Engineer: The surface this antibody Fv covers on human Alsin (ALS2) is mostly helical, mixing basic side chains with hydrophobic and polar ones.

The target is GYIASLHELATTERRFYSKLSDIKSQILRPLLSLENLGTTTTVQLLQEVASRFSKLCYLIGQHGASLSSFLHGVKEARSLVILKHSSLFLDSYTEYCTSITNFLVMGGFQLLAKPAIDFLNKNQELLQDLSEVNDENTQLMEILNTLFFLPIRRLHNYAKVLLKLATCFEVASPEYQKLQDSSSCYECLALHLGRK

The starting design is VH: EVQLVESGAEVKKPGSSVKVSCKASGGTFSDYAISWVRQAPGQGPEWMGGIIPLFGTAEYAPKFQGRVTITADDFAGTVYMELSSLRSEDTAMYYCARESYWGDYFDYWGKGTTVTVSS VL: QSVLTQPPSVSAAPGQKVTISCSGSSSNIGDNYVSWYQQLPGTAPKLLIYDNNRRPSGIPDRFSGSKSGTSATLGITGLQTGDEANYYCGTWDSSLSAGYVFGGGTKLTVL

In silico complex, binder last:
């Protein structure tokens, strides 16, 4: 029902935040602190990825923290930030996915200098754990790609949970319409970004 | 470029309260944490608390808990800080500052506004 | 009675080098990234160093930072008269919801 779907949203948002927070603190910040990271262009593209990742991580963390008031019935479903401020969330995901796509198209992690490659290789087990890649023979570059495209999977999850929430209201109700429309927006974006 | 501008200087009597505003231009404001930091004459800065206008949730340094209220009007792009039960030791320069998404540091600061508490 | 301890003043001649120390604890400098702020006379603080040793765009490389254990150090080489300012370290403190903490400041005089 409604409370169960809100619990799913809250639980999965906090788990996703924890994963993004670990990627930032254990991979991105140490990586970007290295002196010889790569060419000026490669470094600028990676810095843009990090900036957009950090904004997304921040928004997801705050969204997760805000959900307790909905679980206790204090706020109506239409006040959910991913509904009320959906354009902010959709734009933040788009900006991030654009940044990582631009970085990867230009050569990505393979163009980093040796100290950066060595750092990534040294942390390959952590990267594999964070990416949830099950095949232990998966190459480092594939692990990195999987890891940095996790946000697209999250968009699909938002669409699913919003649709579950919608089924808790009458089909003719404004709540149903808003939840279903929002679910469609998140799914459409996920499919668009995934085809890149 | 982000620019933060605090409201004008205030002179207040002990026991009263003061409300200072901070407005941003040249960038996004509502989804950043905006903090208030004060600096008494001859002393280092002191973090008072902050708010993210989009979420409306404020946090406060323990020293100021109960005396300070931080609010935001995200449509106006304005953050407010109200300090009650003023004492002479509250005489200071008050800054708003924007917290970076990257880390826990302040990448943009307003020019500051003076609050003077005297009888 | 700042949580982070800095020397009250340092001085050196133009062209010389200075270091400014910042001493804290495991819950602040030990576990968290350190930033440094420059405050020129009559102005607001300005970010000088973040993430212990990184410079924002526009900060010359004669400013450097480092961290070891529960201590941080700001280094300034090639001193110029325009470097006369107060310098503050800052970091998050993870203990007891303490929040963001600053050092008491170090006044740099260029003689």
């Amino acid at each position: 029902g409604y409370i169960a779907s809100l619990h799913e949203l809250a639980t999965t948002e906090r788990r996703f935040y924890s994963k993004l927070s670990d990627i930032k603190s254990q991979i991105l910040r140490p990586l970007l602190s290295l002196e010889n990271l790569g060419t000026t262009t490669t470094v600028q593209l990676l810095q843009e990825v990090a900036s957009r990742f950090s904004k997304l991580c921040y928004l997801i963390g705050q969204h997760g923290a805000s959900l307790s008031s909905f679980l206790h019935g204090v706020k109506e479903a239409r006040s959910l930030v991913i509904l009320k401020h959906s354009s902010l969330f959709l734009d933040s995901y788009t900006e991030y996915c654009t940044s990582i796509t631009n970085f990867l198209v230009m050569g990505g992690f393979q163009l980093l200098a040796k100290p950066a490659i060595d750092f990534l290789n040294k942390n390959q087990e952590l990267l594999q754990d964070l990416s949830e890649v099950n095949d232990e023979n998966t190459q480092l570059m594939e692990i990195l790609n999987t890891l940095f495209f996790l946000p697209i999977r999250r968009l699909h999850n938002y669409a699913k949970v919003l649709l579950k929430l919608a089924t808790c209201f009458e089909v003719a109700s404004p709540e149903y319409q808003k939840l279903q429309d929002s679910s469609s927006c998140y799914e459409c974006l996920a499919l668009h970004l995934g085809r890149k | 470029e982000v620019q933060l501008v605090e409201s004008g200087a205030e002179v207040k009597k002990p026991g009263s309260s003061v409300k200072v505003s901070c407005k941003a231009s040249g960038g996004t404001f509502s989804d950043y944490a905006i903090s208030w930091v004060r600096q008494a004459p001859g002393q280092g800065p002191e973090w008072m608390g902050g708010i993210i206008p989009l979420f409306g949730t404020a946090e406060y340094a323990p020293k100021f808990q109960g005396r300070v209220t931080i609010t935001a009007d995200d449509f106006a792009g304005t953050v407010y800080m109200e300090l009650s039960s003023l004492r002479s030791e509250d005489t200071a320069m008050y800054y708003c500052a924007r917290e970076s998404y990257w880390g826990d540091y302040f990448d943009y600061w307003g020019k500051g506004t003076t609050v003077t508490v005297s009888s | 009675q700042s949580v982070l301890t800095q020397p009250p003043s340092v001085s050196a001649a133009p062209g010389q080098k200075v270091t400014i120390s910042c001493s804290g604890s495991s819950s602040n400098i030990g576990d968290n990234y350190v930033s440094w702020y420059q405050q020129l006379p009559g102005t607001a603080p300005k970010l000088l160093i973040y993430d212990n040793n990184r410079r924002p765009s526009g900060i010359p490389d004669r400013f450097s930072g480092s961290k070891s254990g529960t201590s941080a150090t700001l280094g300034i080489t090639g001193l110029q008269t325009g470097d006369e300012a107060n310098y503050y370290c800052g970091t998050w403190d993870s203990s007891l919801s303490a929040g963001y903490v600053f050092g008491g400041g170090t006044k740099l005089t260029v003689l």

Analyst: Every structure and outcome here is computed, with nothing measured. Numbering runs sequentially along each chain. Binder residues carry VH or VL, and all others are Alsin's.

Engineer: How does VH Ser30Arg + VH Glu59Arg + VL Arg54Lys fare? Of the old residues, only VL Arg54 reaches Alsin, grazing Leu32, Ser33 and Gln47.

Analyst: The set is predicted to be damaging, so the start remains the baseline, our best design so far. No reliable pose emerges to explain why.

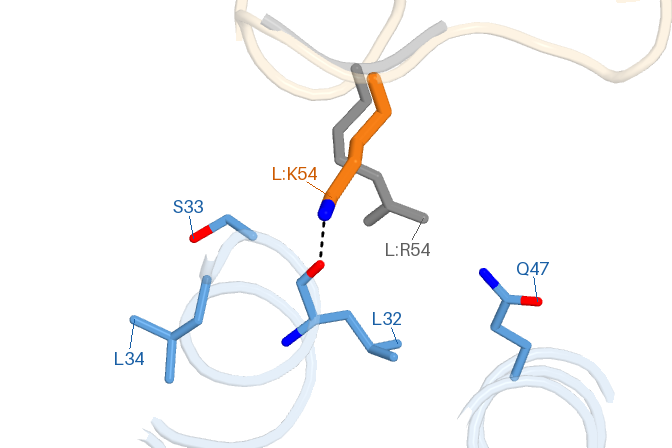
VL Arg54Lys is shown with the old side chain gray, the new one orange, and Alsin's Leu32, Ser33 and Gln47 blue. Here and below, any dashes link polar atoms that lie close in one sampled model; the description keeps to bonds found in a majority of the models.

Engineer: And VH Gly103Glu alone? The glycine brushes Lys24 and Arg29.

Analyst: That is predicted to be severely damaging. The binder's placement becomes uncertain, so contacts offer no explanation.

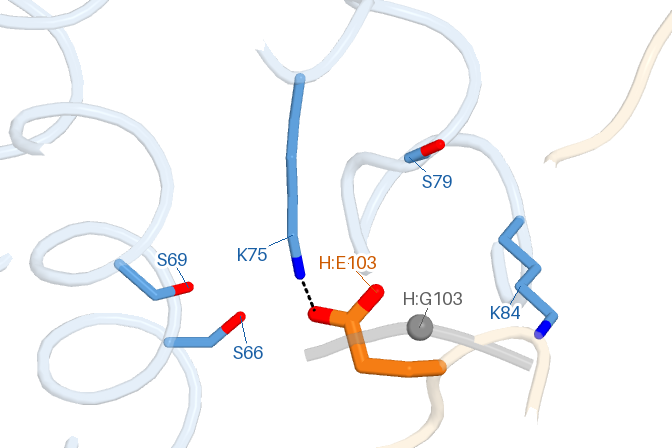
VH Gly103Glu is shown with both binders overlaid, alongside Alsin's Ser66, Lys75 and Lys84.

Engineer: What about VH Leu54Ile + VL Asn53Lys? The leucine rests against His85 and Leu88, while the asparagine has no stable partner.

Analyst: This pair is predicted to be advantageous and becomes the baseline. VH Ile54 keeps both contacts, adds Val81 and makes a backbone hydrogen bond with Arg78. VL Lys53 hydrogen-bonds to Ser33's backbone, and VH Asp74 gains a salt bridge with Lys84. A closer fit at both ends of the site may be responsible, though neither replacement is isolated.

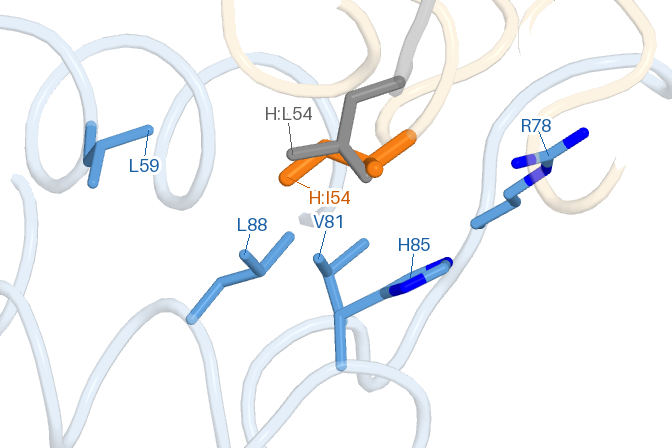
VH Leu54Ile is shown with Alsin's Arg78, Val81, His85 and Leu88.

Engineer: Next is VH Ser30Arg + VH Thr57Ser + VH Gly103Glu + VL Asp31Glu + VL Asn32Lys. The threonine touches Glu76, the glycine skims Lys24 and Arg29, and the rest lack steady contacts. What happens?

Analyst: The round is predicted to be damaging. VH Arg30 reaches Leu88 and VH Glu103 meets Tyr58, but VH Ser57 leaves Glu76, VH Ile54 leaves Val81, and bonds to Arg78 disappear. Those losses may outweigh the gains.

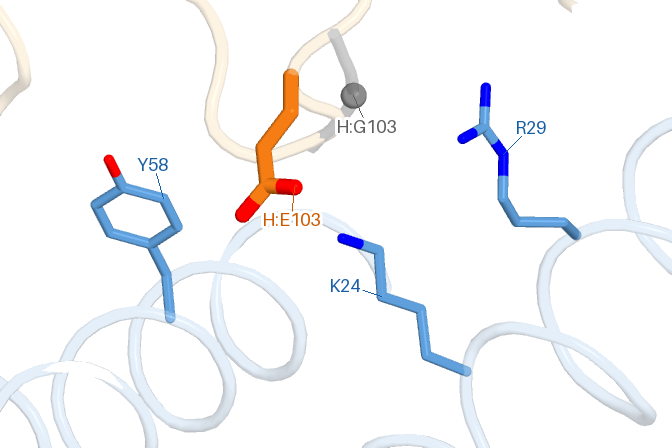
VH Gly103Glu is shown with Alsin's Lys24, Arg29 and Tyr58.

Engineer: And VH Thr57Glu + VL Lys53Asn + VL Arg54Trp? The threonine contacts Glu76, the lysine holds Ser33, and the arginine grazes Leu32 and Gln47.

Analyst: Together they are predicted to be severely damaging. Without a dependable pose, the cause stays open.

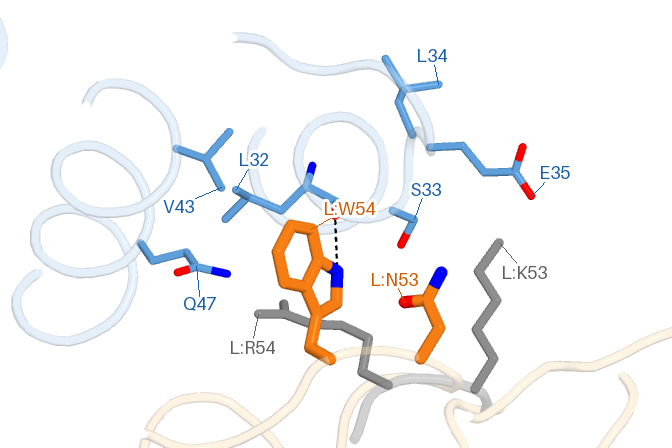
VL Lys53Asn + VL Arg54Trp is shown with Alsin's Leu32, Ser33 and Gln47.

Engineer: What of VH Thr57Glu + VH Glu59Lys + VL Lys53Asn? The same Glu76 and Ser33 contacts are involved, and VH Glu59 has no regular partner.

Analyst: This is predicted to be tolerated, about level with the baseline, which stays. VH Glu57 only brushes Ser69, VL Asn53 only brushes Ser33, and the Arg78 bonds go, so the lost contacts seem dispensable here. That casts suspicion on VL Arg54Trp in the previous round, although VH Glu59Lys also differs.

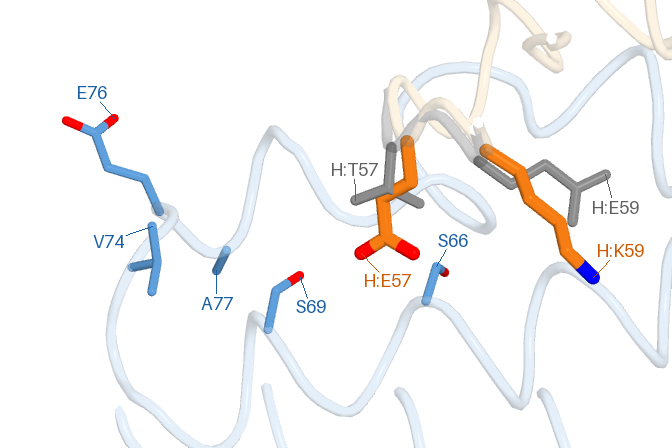
VH Thr57Glu + VH Glu59Lys is shown with Alsin's Ser66, Ser69 and Glu76.

Engineer: How about VH Ser30Arg + VH Thr57Ser + VH Gly103Glu + VL Asn32Lys? Again, the threonine lies against Glu76 and the glycine skims Lys24 and Arg29.

Analyst: It is predicted to be severely damaging. VH Glu103 forms a salt bridge with Lys24, yet VH Ser57 gives up Glu76, and VH Ile54 loses Val81 and Arg78. A new charge pair apparently guarantees little, and the contacts don't explain the size of the drop.

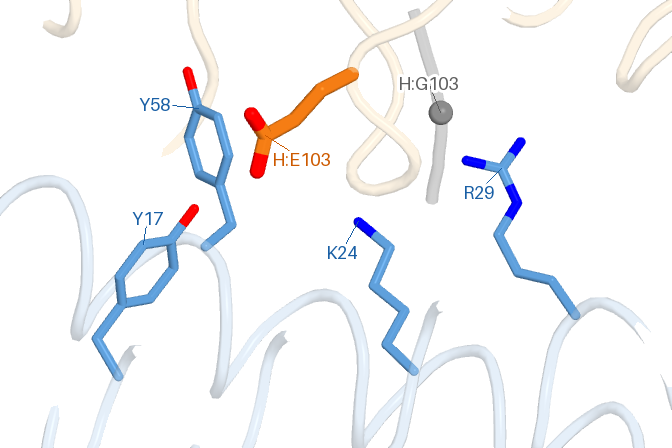
VH Gly103Glu is shown with Alsin's Tyr17, Lys24, Arg29 and Tyr58.

Engineer: And VH Asp31Glu + VH Tyr32His + VH Glu59Lys + VL Asn32Lys? Only the aspartate, in CDR-H1, steadily engages Alsin, through a salt bridge with Lys55.

Analyst: The combination is predicted to be advantageous, and all four carry forward. VH Glu31 keeps the bridge and also lies against Leu88, while VH His32 grazes Tyr58. VH Ile54 loses Arg78 and Val81 here too, so that loss alone hardly explains earlier setbacks. Glutamate's extra carbon may let it serve both a charged and a hydrophobic neighbor, but the credit belongs to the group.

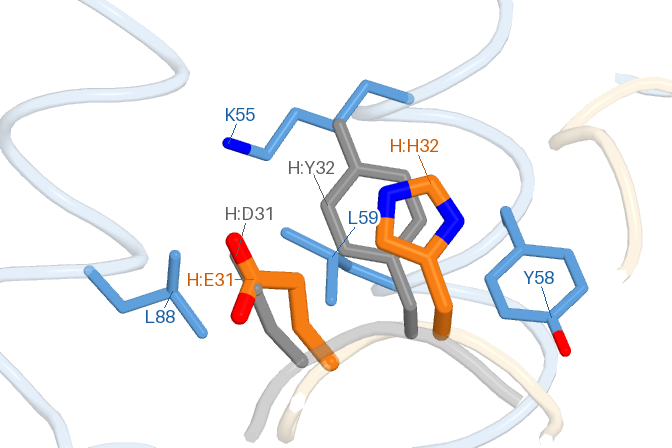
VH Asp31Glu + VH Tyr32His is shown with Alsin's Lys55, Tyr58 and Leu88.

Engineer: What follows from VH Glu31Asp + VH Phe55Ile + VH Trp102Asn? The glutamate holds Lys55 and Leu88, and the CDR-H2 phenylalanine covers Gln62, His63, Ser66 and Val81. The CDR-H3 tryptophan spans Lys24, Leu28, Arg29 and Leu32.

Analyst: These replacements are predicted to be severely damaging. VH Asp31 retains both partners, but VH Ile55 keeps only Gln62 and Val81, and VH Asn102 trades broad packing for hydrogen bonds with Arg29 and Ser54. The smaller side chains probably cannot replace the surface two aromatic residues bury.

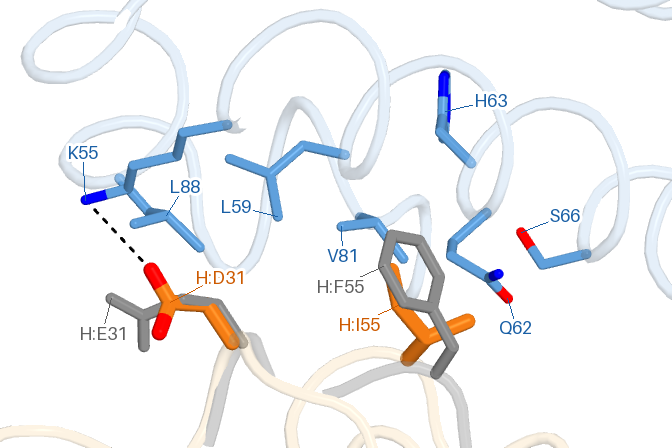
VH Glu31Asp + VH Phe55Ile is shown with Alsin's Lys55, Gln62, Val81 and Leu88.

Engineer: And VH Glu31Phe + VH Phe55Leu, starting from those same contacts?

Analyst: The pair is predicted to be tolerated, with no clear change, and the baseline stands. VH Phe31 gives up the salt bridge but nestles among Leu59, Gln62, Val81, His85, Leu88 and Phe89. VH Leu55 touches just Ala65 and Ser66. New hydrophobic packing may offset what is lost.

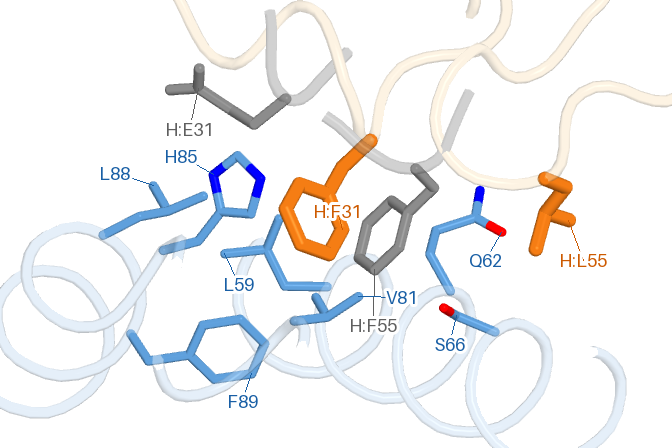
VH Glu31Phe + VH Phe55Leu is shown with Alsin's Leu59, Ser66, Leu88 and Phe89.

Engineer: What about VH Ser30Arg + VH Gly103Glu + VL Asp31Asn? None of these positions consistently touches Alsin in this baseline.

Analyst: This round is predicted to be slightly advantageous and sets the new baseline. VH Arg30 hydrogen-bonds to His85 and rests on Leu88, VH Glu103 pairs with Lys24 and meets Tyr58, and VL Asn31 stays free. Both VH replacements also appear in damaging rounds, so their value probably depends on the surrounding sequence.

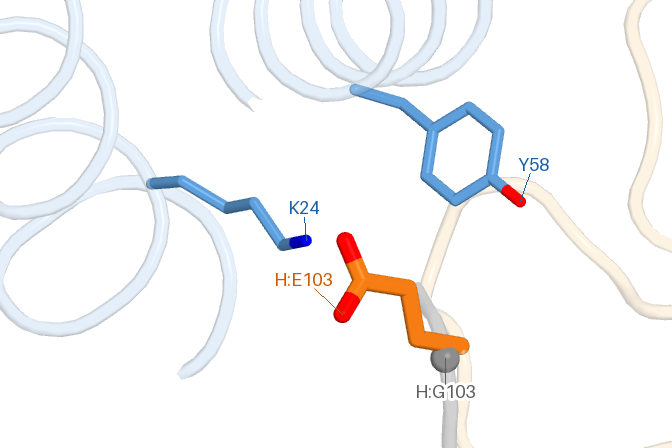
VH Gly103Glu is shown with Alsin's Lys24 and Tyr58.

Engineer: How does VH Ile54His + VL Arg54Val do? The isoleucine sits against His85 and Leu88, the arginine against Leu32.

Analyst: It is predicted to be severely damaging. VH His54 keeps Leu88 and hydrogen-bonds to His85, while VH Arg30 loses its own bond there. VL Val54 merely brushes Ser33. Competition for His85 or lost reach toward Leu32 could be responsible.

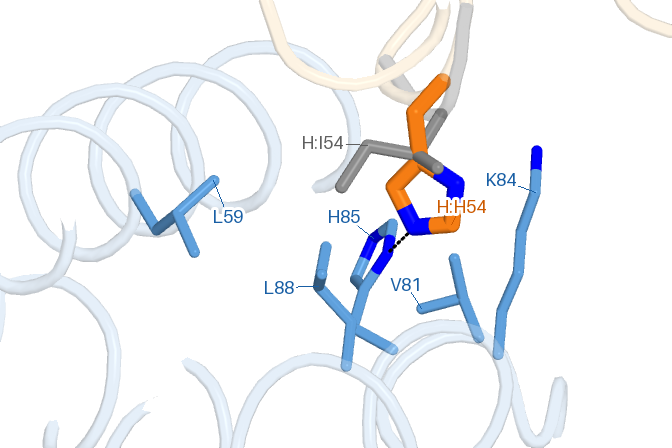
VH Ile54His is shown with Alsin's Val81, His85 and Leu88.

Engineer: And VH Thr57Ser + VH Arg98Lys + VH Tyr105Trp, where none of the old residues now has a lasting target contact?

Analyst: The trio is predicted to be severely damaging. VH Trp105 grazes Arg29, and VH Asp74 loses His85. Contacts explain little, though positions 98 and 105 in VH may support CDR-H3's shape.

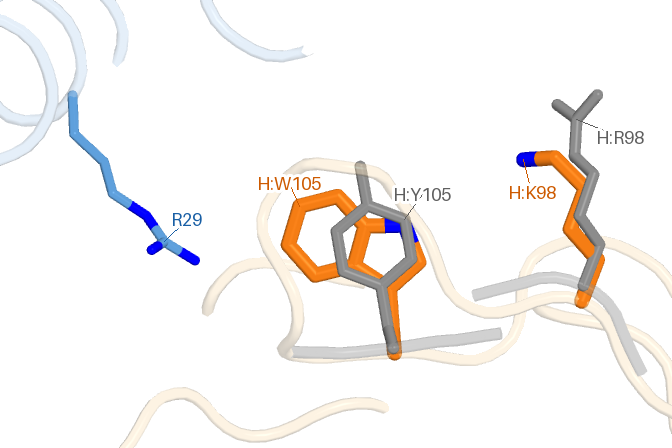
VH Arg98Lys + VH Tyr105Trp is shown with Alsin's Arg29.

Engineer: What does VH Trp102Thr do alone? The ring lies across Lys24, Arg29, Leu32, Ala50 and Ser54.

Analyst: That replacement is predicted to be damaging. Threonine retains only Arg29, which suggests the broad ring matters for spanning this helical surface.

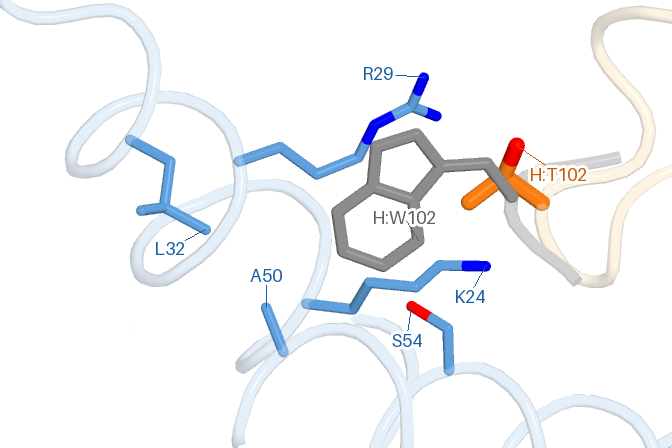
VH Trp102Thr is shown with Alsin's Lys24, Arg29, Leu32, Ala50 and Ser54.

Engineer: Which design comes out best?

Analyst: The one carrying VH Ser30Arg + VH Asp31Glu + VH Tyr32His + VH Leu54Ile + VH Glu59Lys + VH Gly103Glu + VL Asp31Asn + VL Asn32Lys + VL Asn53Lys. Against the start, this set is predicted to be strongly advantageous, with a confidently modelled interface.

Its sequence is VH: EVQLVESGAEVKKPGSSVKVSCKASGGTFREHAISWVRQAPGQGPEWMGGIIPIFGTAKYAPKFQGRVTITADDFAGTVYMELSSLRSEDTAMYYCARESYWEDYFDYWGKGTTVTVSS VL: QSVLTQPPSVSAAPGQKVTISCSGSSSNIGNKYVSWYQQLPGTAPKLLIYDNKRRPSGIPDRFSGSKSGTSATLGITGLQTGDEANYYCGTWDSSLSAGYVFGGGTKLTVL

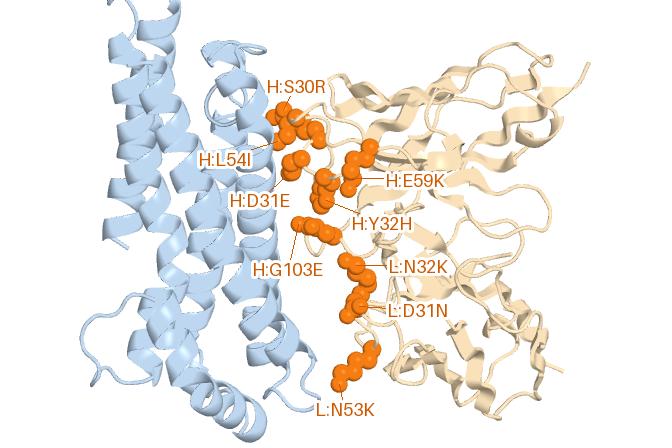
The whole final complex shows Alsin in pale blue and the binder in pale orange, with changed side chains as orange spheres.

Engineer: So what does this target want from a binder?

Analyst: The predictions favor an aromatic center, with VH Trp102 between Arg29 and Ser54, VH Tyr101 against Tyr58, and VH Phe55 by Gln62. Only the tryptophan is tested alone. Around them, acidic side chains meet Alsin's basic ones: VH Glu31 with Lys55, VH Asp74 with Lys84, and VH Asp104 and VL Asp51 with Arg29. The His85 and Leu88 patch suits hydrophobic VH Ile54, while VH Arg30 and VH Glu103 are favored only in one combination. The predictions argue against shrinking VH Trp102 and, less certainly because those changes come in groups, against replacing VL Arg54 or disturbing VH Arg98 and VH Tyr105.